# Designing a minibinder against a Pseudomonas MqsA family antitoxin

The target was a type II toxin-antitoxin system antitoxin of the MqsA family, from Pseudomonas.

Target sequence: MKKSPESRAKCPNCGANDTLTEFTNETREFGPRGHKHTVSNLSGLRCDFCDEVIYSEESISDISSIIDELAIRRNANLVRHVRKDVLNLTQKDAVNLLSGGGHNAFSRYEKGLTPVPKPLMVLIKLLEKNPNLLDDIKKLRIA

Starting binder: DDEEIKLLELILKQKLNIFVAEEFKDIEDKKNGKKFIKKAVEAIKEDYKKAMEAIKERGASEKEKDELSSFVVKRVLKFLRILKKNLKQ

Predicted structure:
Amino acid sequence: MKKSPESRAKCPNCGANDTLTEFTNETREFGPRGHKHTVSNLSGLRCDFCDEVIYSEESISDISSIIDELAIRRNANLVRHVRKDVLNLTQKDAVNLLSGGGHNAFSRYEKGLTPVPKPLMVLIKLLEKNPNLLDDIKKLRIA
Amino acid sequence: DDEEIKLLELILKQKLNIFVAEEFKDIEDKKNGKKFIKKAVEAIKEDYKKAMEAIKERGASEKEKDELSSFVVKRVLKFLRILKKNLKQ
């Protein structure tokens, strides 16, 4: 690949001049073991001397979406754990007592199909630490 | 976990790499390290806030939060050293 005018700049990792070479169409895995995410069509510049990569803005955006996916997965796992193991609730009970919405709402949250709303995540974290608050929640119900 | 923090560090590093590539083109004639640090902080502040919020939502320890901020500081200082060597040529 021909070096662009931007590739004549110093490498931000090692300071070498004129070592940055364009690349396109790379595939790389990111994320924790067991939850790896594959991102394709990565592009940017690579330093010929130290191998530091400067991803394009588009590639950074694609990589950044993994953070959102990890947060959804982590929240899904916590919701399932608190509902099932801490509170001993069915998904239907959890909808009726905690989230409202359609009868499949907790199923979708726990599968990571929809993000868990922030107010519900706060409530779940409070119930994880203070499960006795569930009794208070049952008393707050308005028919 | 540690792998999510490393991914956040990668993203922040990449945003800084883009900023530095643009500053190296213009700043080779400039000598103000404080101005460079201020610009670098401004360039990544929204990404840094997002990264910090992400680890806070998972219950990150103070050590993990300090690791993320220390990474950013070390990286900015590394860029400043490279810039200063360039200005002395």

All structures and binding effects here were computed, not measured.

Design 1. Arg58Tyr replaced a residue in the binder's helix 2 that lay against target Arg74, and Lys78Gln a helix 3 residue hydrogen-bonded to target Asn13. This variant was one to drop, predicted to bind far worse than the starting binder, which remained the reference. No reliable binding arrangement emerged, so contacts could not explain the loss.

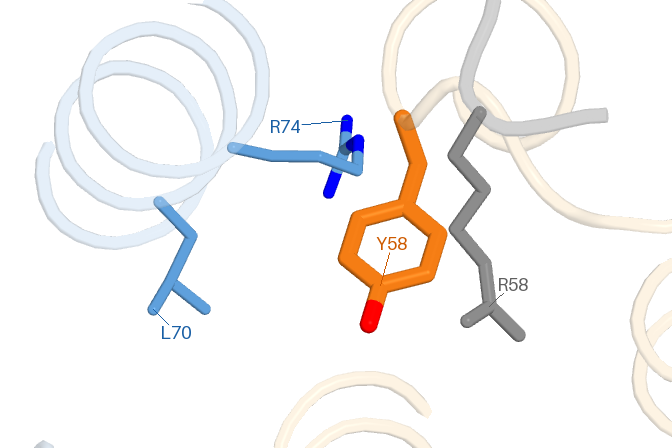
Arg58Tyr overlaid on the earlier pose near target Leu70 and Arg74, with the old side chain gray, the new one orange and target residues blue. In every panel, a dashed line is a polar contact in that particular model; a bond that most other predictions lack is treated as absent in the text.

Design 2. Lys15Glu and Phe24Tyr changed helix 1 residues that touched target Ile60 and Lys10, respectively. Adding them was predicted to make binding far weaker. The binder could not be placed with confidence, and the reversed charge, the added hydroxyl or both may have been responsible.

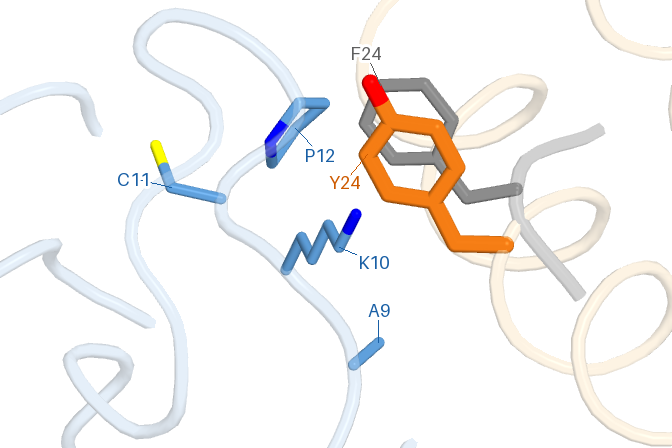
Phe24Tyr beside target Ala9, Lys10, Cys11 and Pro12.

Design 3. Lys6Phe and Ala21Val altered two helix 1 positions with no steady target contact. Against the target, the variant performed better in the predictions and became the reference. Phe6 rested on target Phe30 and Val21 on target Leu20, while binder Glu3 gained a hydrogen bond to target His37. Burying more nonpolar surface probably outweighed the contacts lost elsewhere, though neither replacement was tested alone.

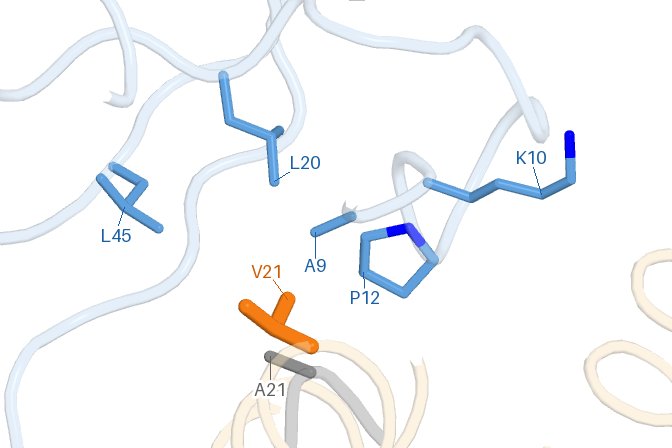
Ala21Val among target Ala9, Lys10, Pro12, Leu20 and Leu45.

Design 4. Phe24Lys replaced a helix 1 ring that grazed target Lys10, and Arg75Ile a helix 3 residue salt-bridged to target Glu52. The variant was discarded, with weaker predicted binding than the reference. Lys24 met target Ala9, Ile75 found no lasting partner, and helix 1 lost contacts with target Glu57 and Ile60. That loosening may have caused the decline.

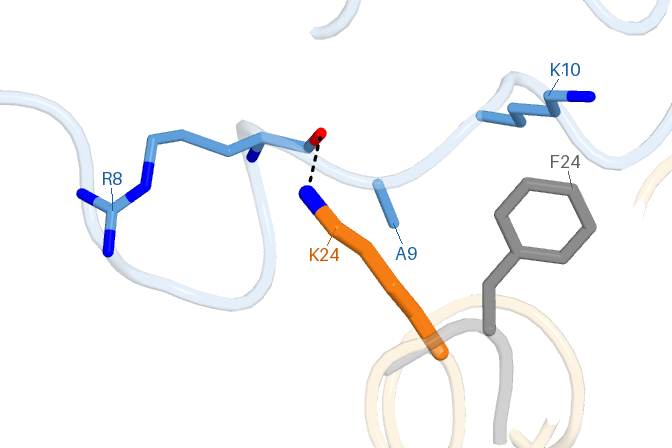
Phe24Lys next to target Arg8, Ala9 and Lys10.

Design 5. Phe6Leu removed the ring lying on target Phe30, and Lys78Met removed the amine hydrogen-bonded to target Asn13. Together they were expected to weaken binding. Leu6 made no steady contact, and Met78 only brushed target Pro12 and Asn13. Leucine may have lacked the ring's reach, and methionine could not donate lysine's hydrogen bond.

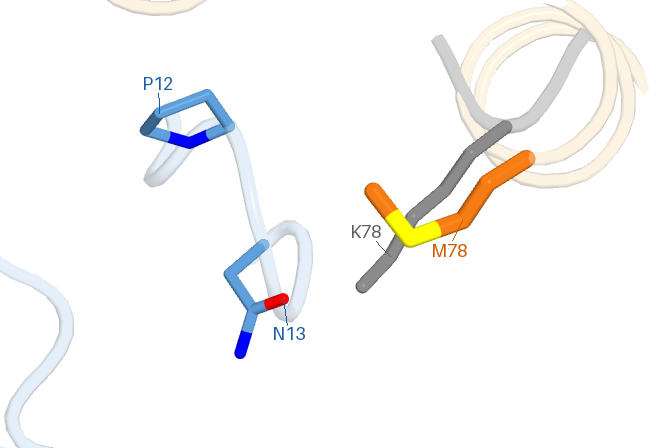
Lys78Met near target Pro12 and Asn13.

Design 6. Asp1His changed the binder's N-terminal residue, salt-bridged to target Arg74. Asn17Gly removed a helix 1 side chain that touched target Pro12 and Ile54 and hydrogen-bonded to target Glu52. In the predictions, the variant performed worse than the reference. His1 lost the bridge, and Gly17 scarcely reached Pro12 and Ile54. Either loss could have mattered, as could glycine's tendency to destabilize helices.

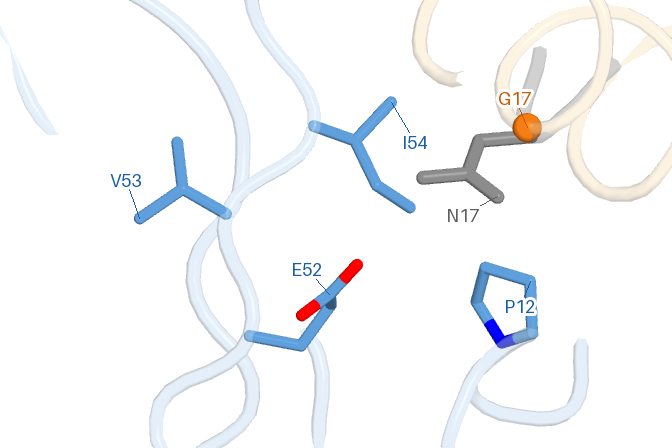
Asn17Gly facing target Pro12, Glu52, Val53 and Ile54.

Design 7. Asp1Asn neutralized the side chain paired with target Arg74, while Ser61Thr changed a binder loop residue with no steady target contact. This variant was dropped for weaker predicted binding. Asn1 only skimmed Arg74 and Thr61 remained unengaged, making the lost salt bridge the likelier cause.

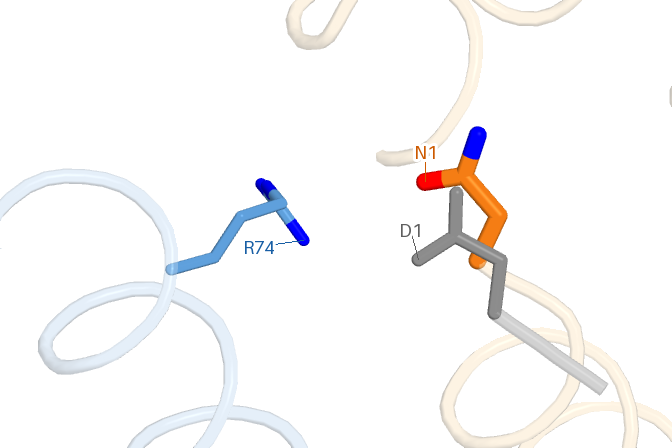
Asp1Asn beside target Arg74.

Design 8. Leu10Phe enlarged a helix 1 residue resting on target Phe30, and Lys78Ala trimmed the side chain bonded to target Asn13. Adding both was predicted to weaken binding greatly. Phe10 reached target Arg28, Phe30, Tyr55 and Ile63, but Ala78 had no partner, and the binder's links from Glu3 to target His37 and from Arg75 to target Glu52 disappeared. The larger ring may have shifted the binder, although its effect could not be separated from losing the lysine.

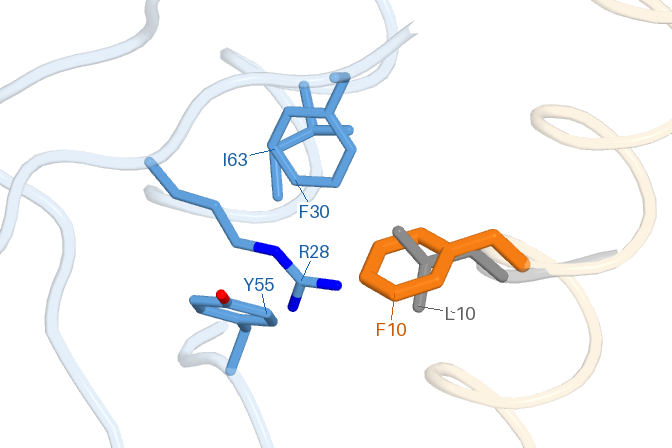
Leu10Phe among target Arg28, Phe30, Tyr55 and Ile63.

Design 9. Lys13Phe replaced a helix 1 residue salt-bridged to target Glu52, and Ile82Asp a helix 3 residue lying against target Pro12 and Asn13. Against the target, the variant's computed performance fell far below the reference. Its placement was uncertain. Removing a charge pair and putting an acid beside a nonpolar proline ring were both plausible costs.

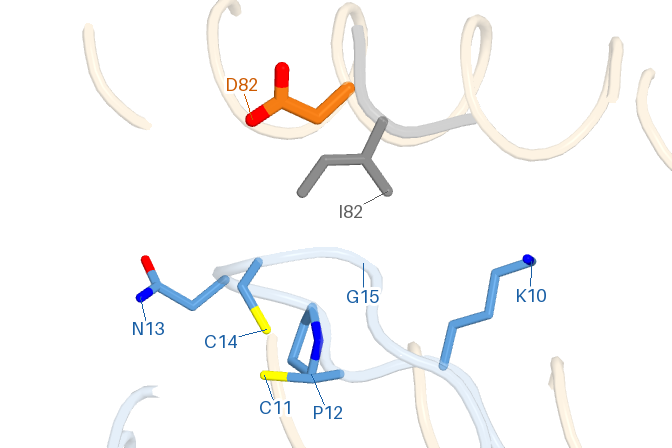
Ile82Asp by the target loop from Lys10 to Gly15.

Design 10. Glu4Thr and Lys13Tyr replaced helix 1 residues that formed salt bridges with target Arg74 and Glu52, respectively. The variant was set aside, predicted to bind worse. Thr4 lightly touched target Ile67 and Leu70, while Tyr13 lay against Glu52 and hydrogen-bonded to it. These neutral contacts apparently did not make up for the charge pairs.

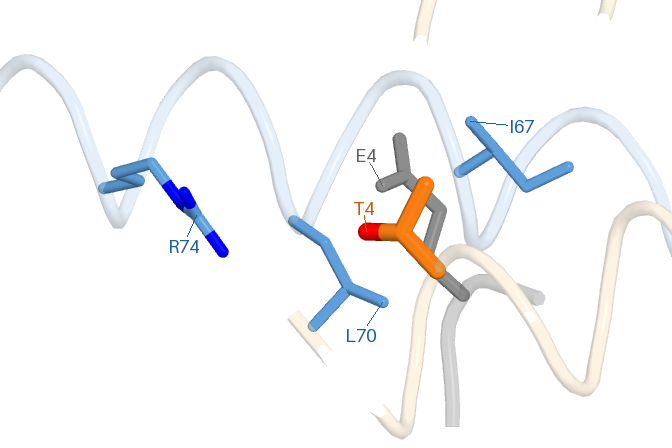
Glu4Thr near target Ile67, Leu70 and Arg74.

Design 11. Glu4Asp shortened the acid paired with target Arg74, and Glu57Thr changed a binder helix 2 residue whose backbone hydrogen-bonded to target Lys125. Adding the pair was expected to make binding much weaker. No dependable complex emerged. Aspartate may have been too short for the bridge, or threonine may have unsettled helix 2.

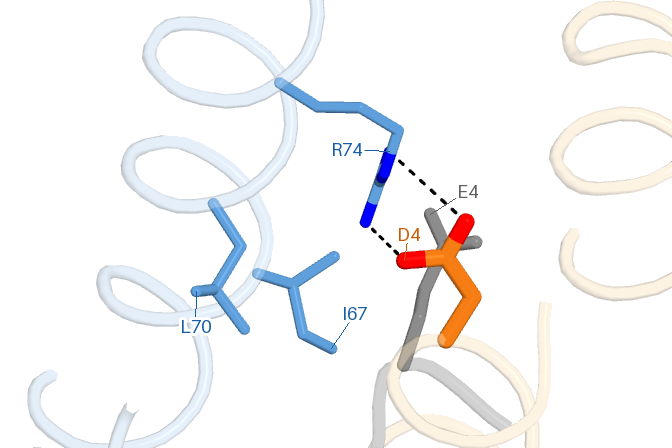
Glu4Asp near target Ile67, Leu70 and Arg74.

Design 12. Asp1Glu lengthened the terminal acid bridged to target Arg74. Gln14Asp replaced a helix 1 residue that hydrogen-bonded to the backbone of target Val53 and Tyr55 and leaned on target Tyr55 and Ile60. The variant was predicted to perform far worse than the reference. Its binding geometry was unresolved, but aspartate, being shorter and lacking an amide donor, probably could not grip the target strand as glutamine had.

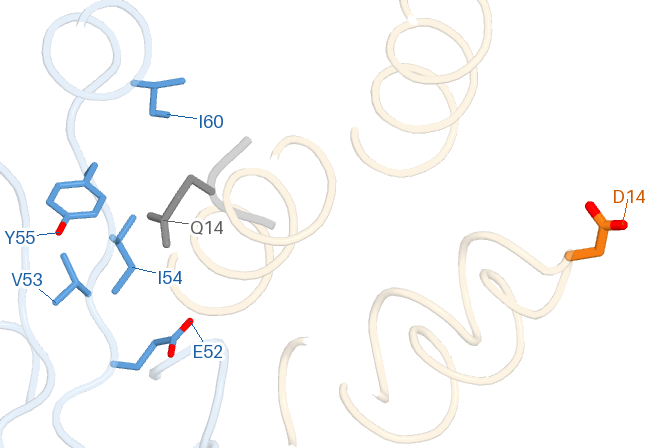
Gln14Asp overlaid on the earlier pose, with target Glu52 to Tyr55 and Ile60.

Design 13. In helix 3, Arg75Thr removed a salt bridge to target Glu52, and Phe79Ile replaced a ring that only grazed target Pro12. This variant was a keeper, predicted to bind better, and became the reference. Ile79 settled against Pro12 and binder Leu83 reached target Lys10. Thr75 made no steady contact, and binder Lys78 let go of target Asn13. A closer nonpolar fit along the target loop may have outweighed the polar losses, though the credit belonged to the pair.

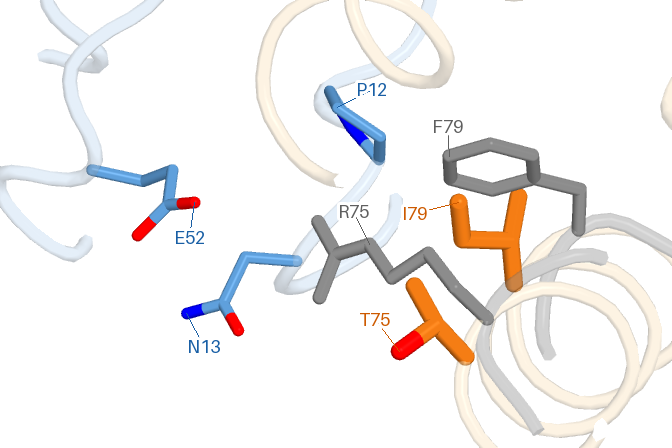
Arg75Thr and Phe79Ile with target Pro12, Asn13 and Glu52.

Design 14. Asp1Leu removed the terminal acid paired with target Arg74, and Ile18Val shortened a helix 1 residue resting on target Glu57. Adding them was predicted to loosen binding. Leu1 hardly touched Arg74, and Val18 made only glancing contact with target Ile54, Tyr55, Glu57 and Ile60. Lost charge, reduced bulk or both probably mattered.

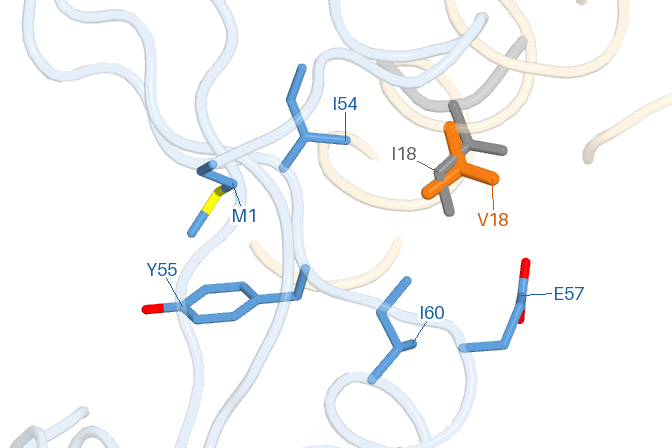
Ile18Val among target Ile54, Tyr55, Glu57 and Ile60.

Design 15. In helix 1, Glu3Lys reversed the charge of a residue that touched target Pro32, His35 and Leu70 and hydrogen-bonded to target His37, while Glu22Thr changed one with no steady partner. Against the target, the variant was predicted to perform about on par with the reference, which was retained. Lys3 still contacted His37 and Leu70 and bonded to the backbone of target Phe30 and His35, while Thr22 met target Glu6. Position 3 seemed to accept a long polar side chain of either charge.

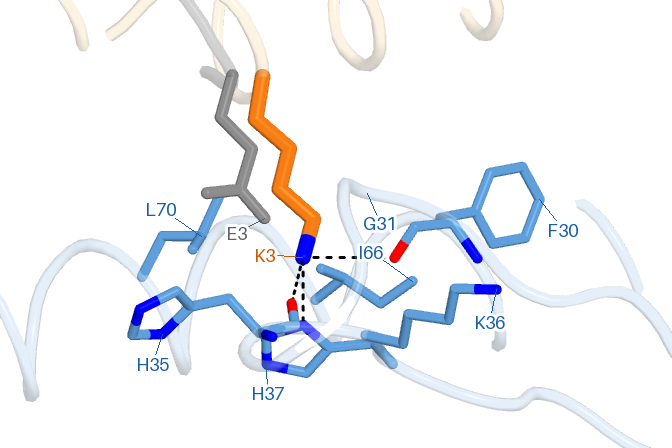
Glu3Lys with target Phe30, Gly31, His35, His37 and Leu70.

Design 16. Leu8Phe enlarged a helix 1 residue lying on target Ile67, and Asn17Glu replaced the amide that touched target Pro12 and Ile54 and bonded to target Glu52. The variant was rejected, with far weaker predicted binding. No trustworthy pose was found. Repulsion from Glu52 was a plausible cause, as was crowding at Ile67.

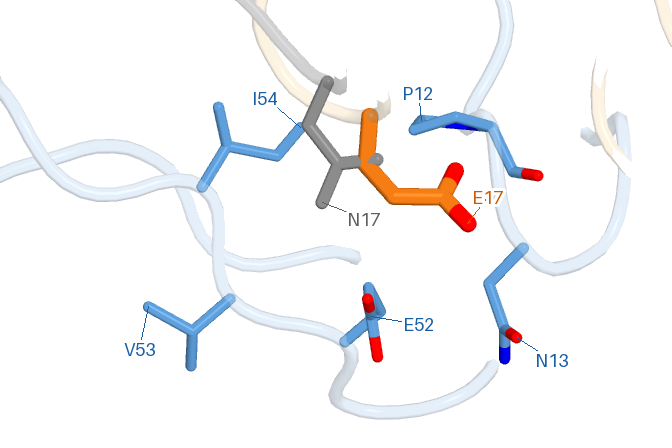
Asn17Glu overlaid on the earlier pose near target Pro12, Glu52 and Ile54.

Design 17. Phe6Tyr added a hydroxyl to the ring that now rested on target Gly31, and Glu22Ala trimmed a helix 1 residue without steady target contact. These replacements were expected to make binding weaker. Neither new residue held a contact, and binder Leu83 left target Lys10, although hydrogen bonds formed elsewhere. The hydroxyl may have made the ring harder to bury.

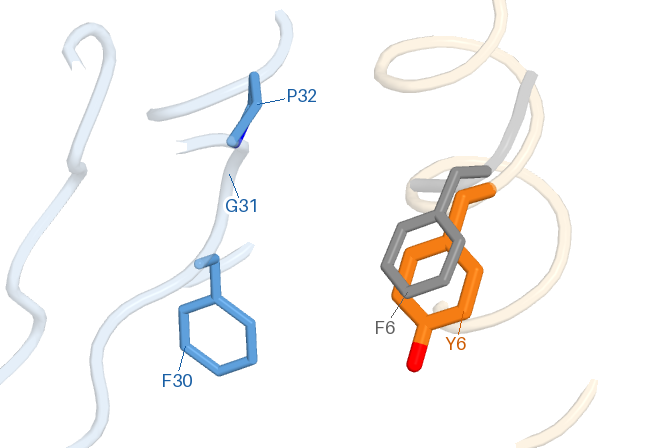
Phe6Tyr beside target Phe30, Gly31 and Pro12.

The best overall was design 13, which carried Lys6Phe, Ala21Val, Arg75Thr and Phe79Ile. It was predicted to bind far better than the starting binder, with a confidently modelled interface.

Final binder: DDEEIFLLELILKQKLNIFVVEEFKDIEDKKNGKKFIKKAVEAIKEDYKKAMEAIKERGASEKEKDELSSFVVKTVLKILRILKKNLKQ

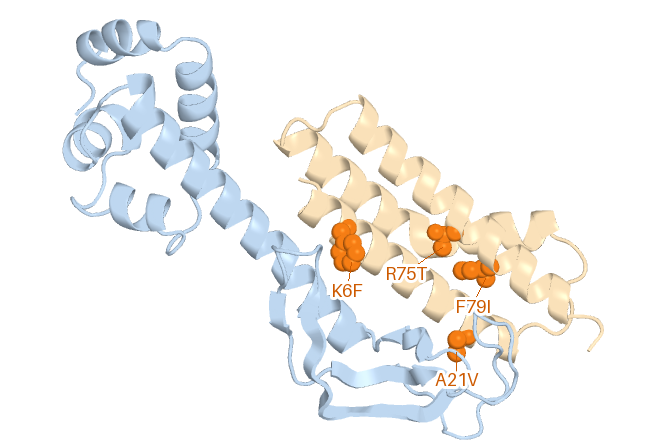
The final complex, with the target pale blue, the binder pale orange and side chains that differ from the start as orange spheres.

For this target, the predictions favored an interface carried mainly by the binder's helix 1. Its Leu7, Leu8, Leu10 and Ile11 covered a nonpolar patch formed by target Phe30, Ile60, Ile63, Ile66 and Ile67, with Phe6 and Val21 adding contacts on target loops. Neutral amides suited binder positions 14 and 17, facing the target strand from Glu52 to Tyr55. Complementary charges lined this core: binder Asp1 and Glu4 met target Arg74, Lys13 met target Glu52, and Lys15 met target Glu57. On helix 3, the aliphatic Ile79, Ile82 and Leu83 fitted the target loop around Pro12, while the salt bridge from position 75 was dispensable.

The predictions disfavored designs that put acids at binder positions 14, 15, 17 or 82, enlarged Leu8 or Leu10 to phenylalanine, or replaced Asp1, Glu4, Phe6, Lys13 or Lys78. Because every replacement came with a partner, these preferences for individual positions remained inferences.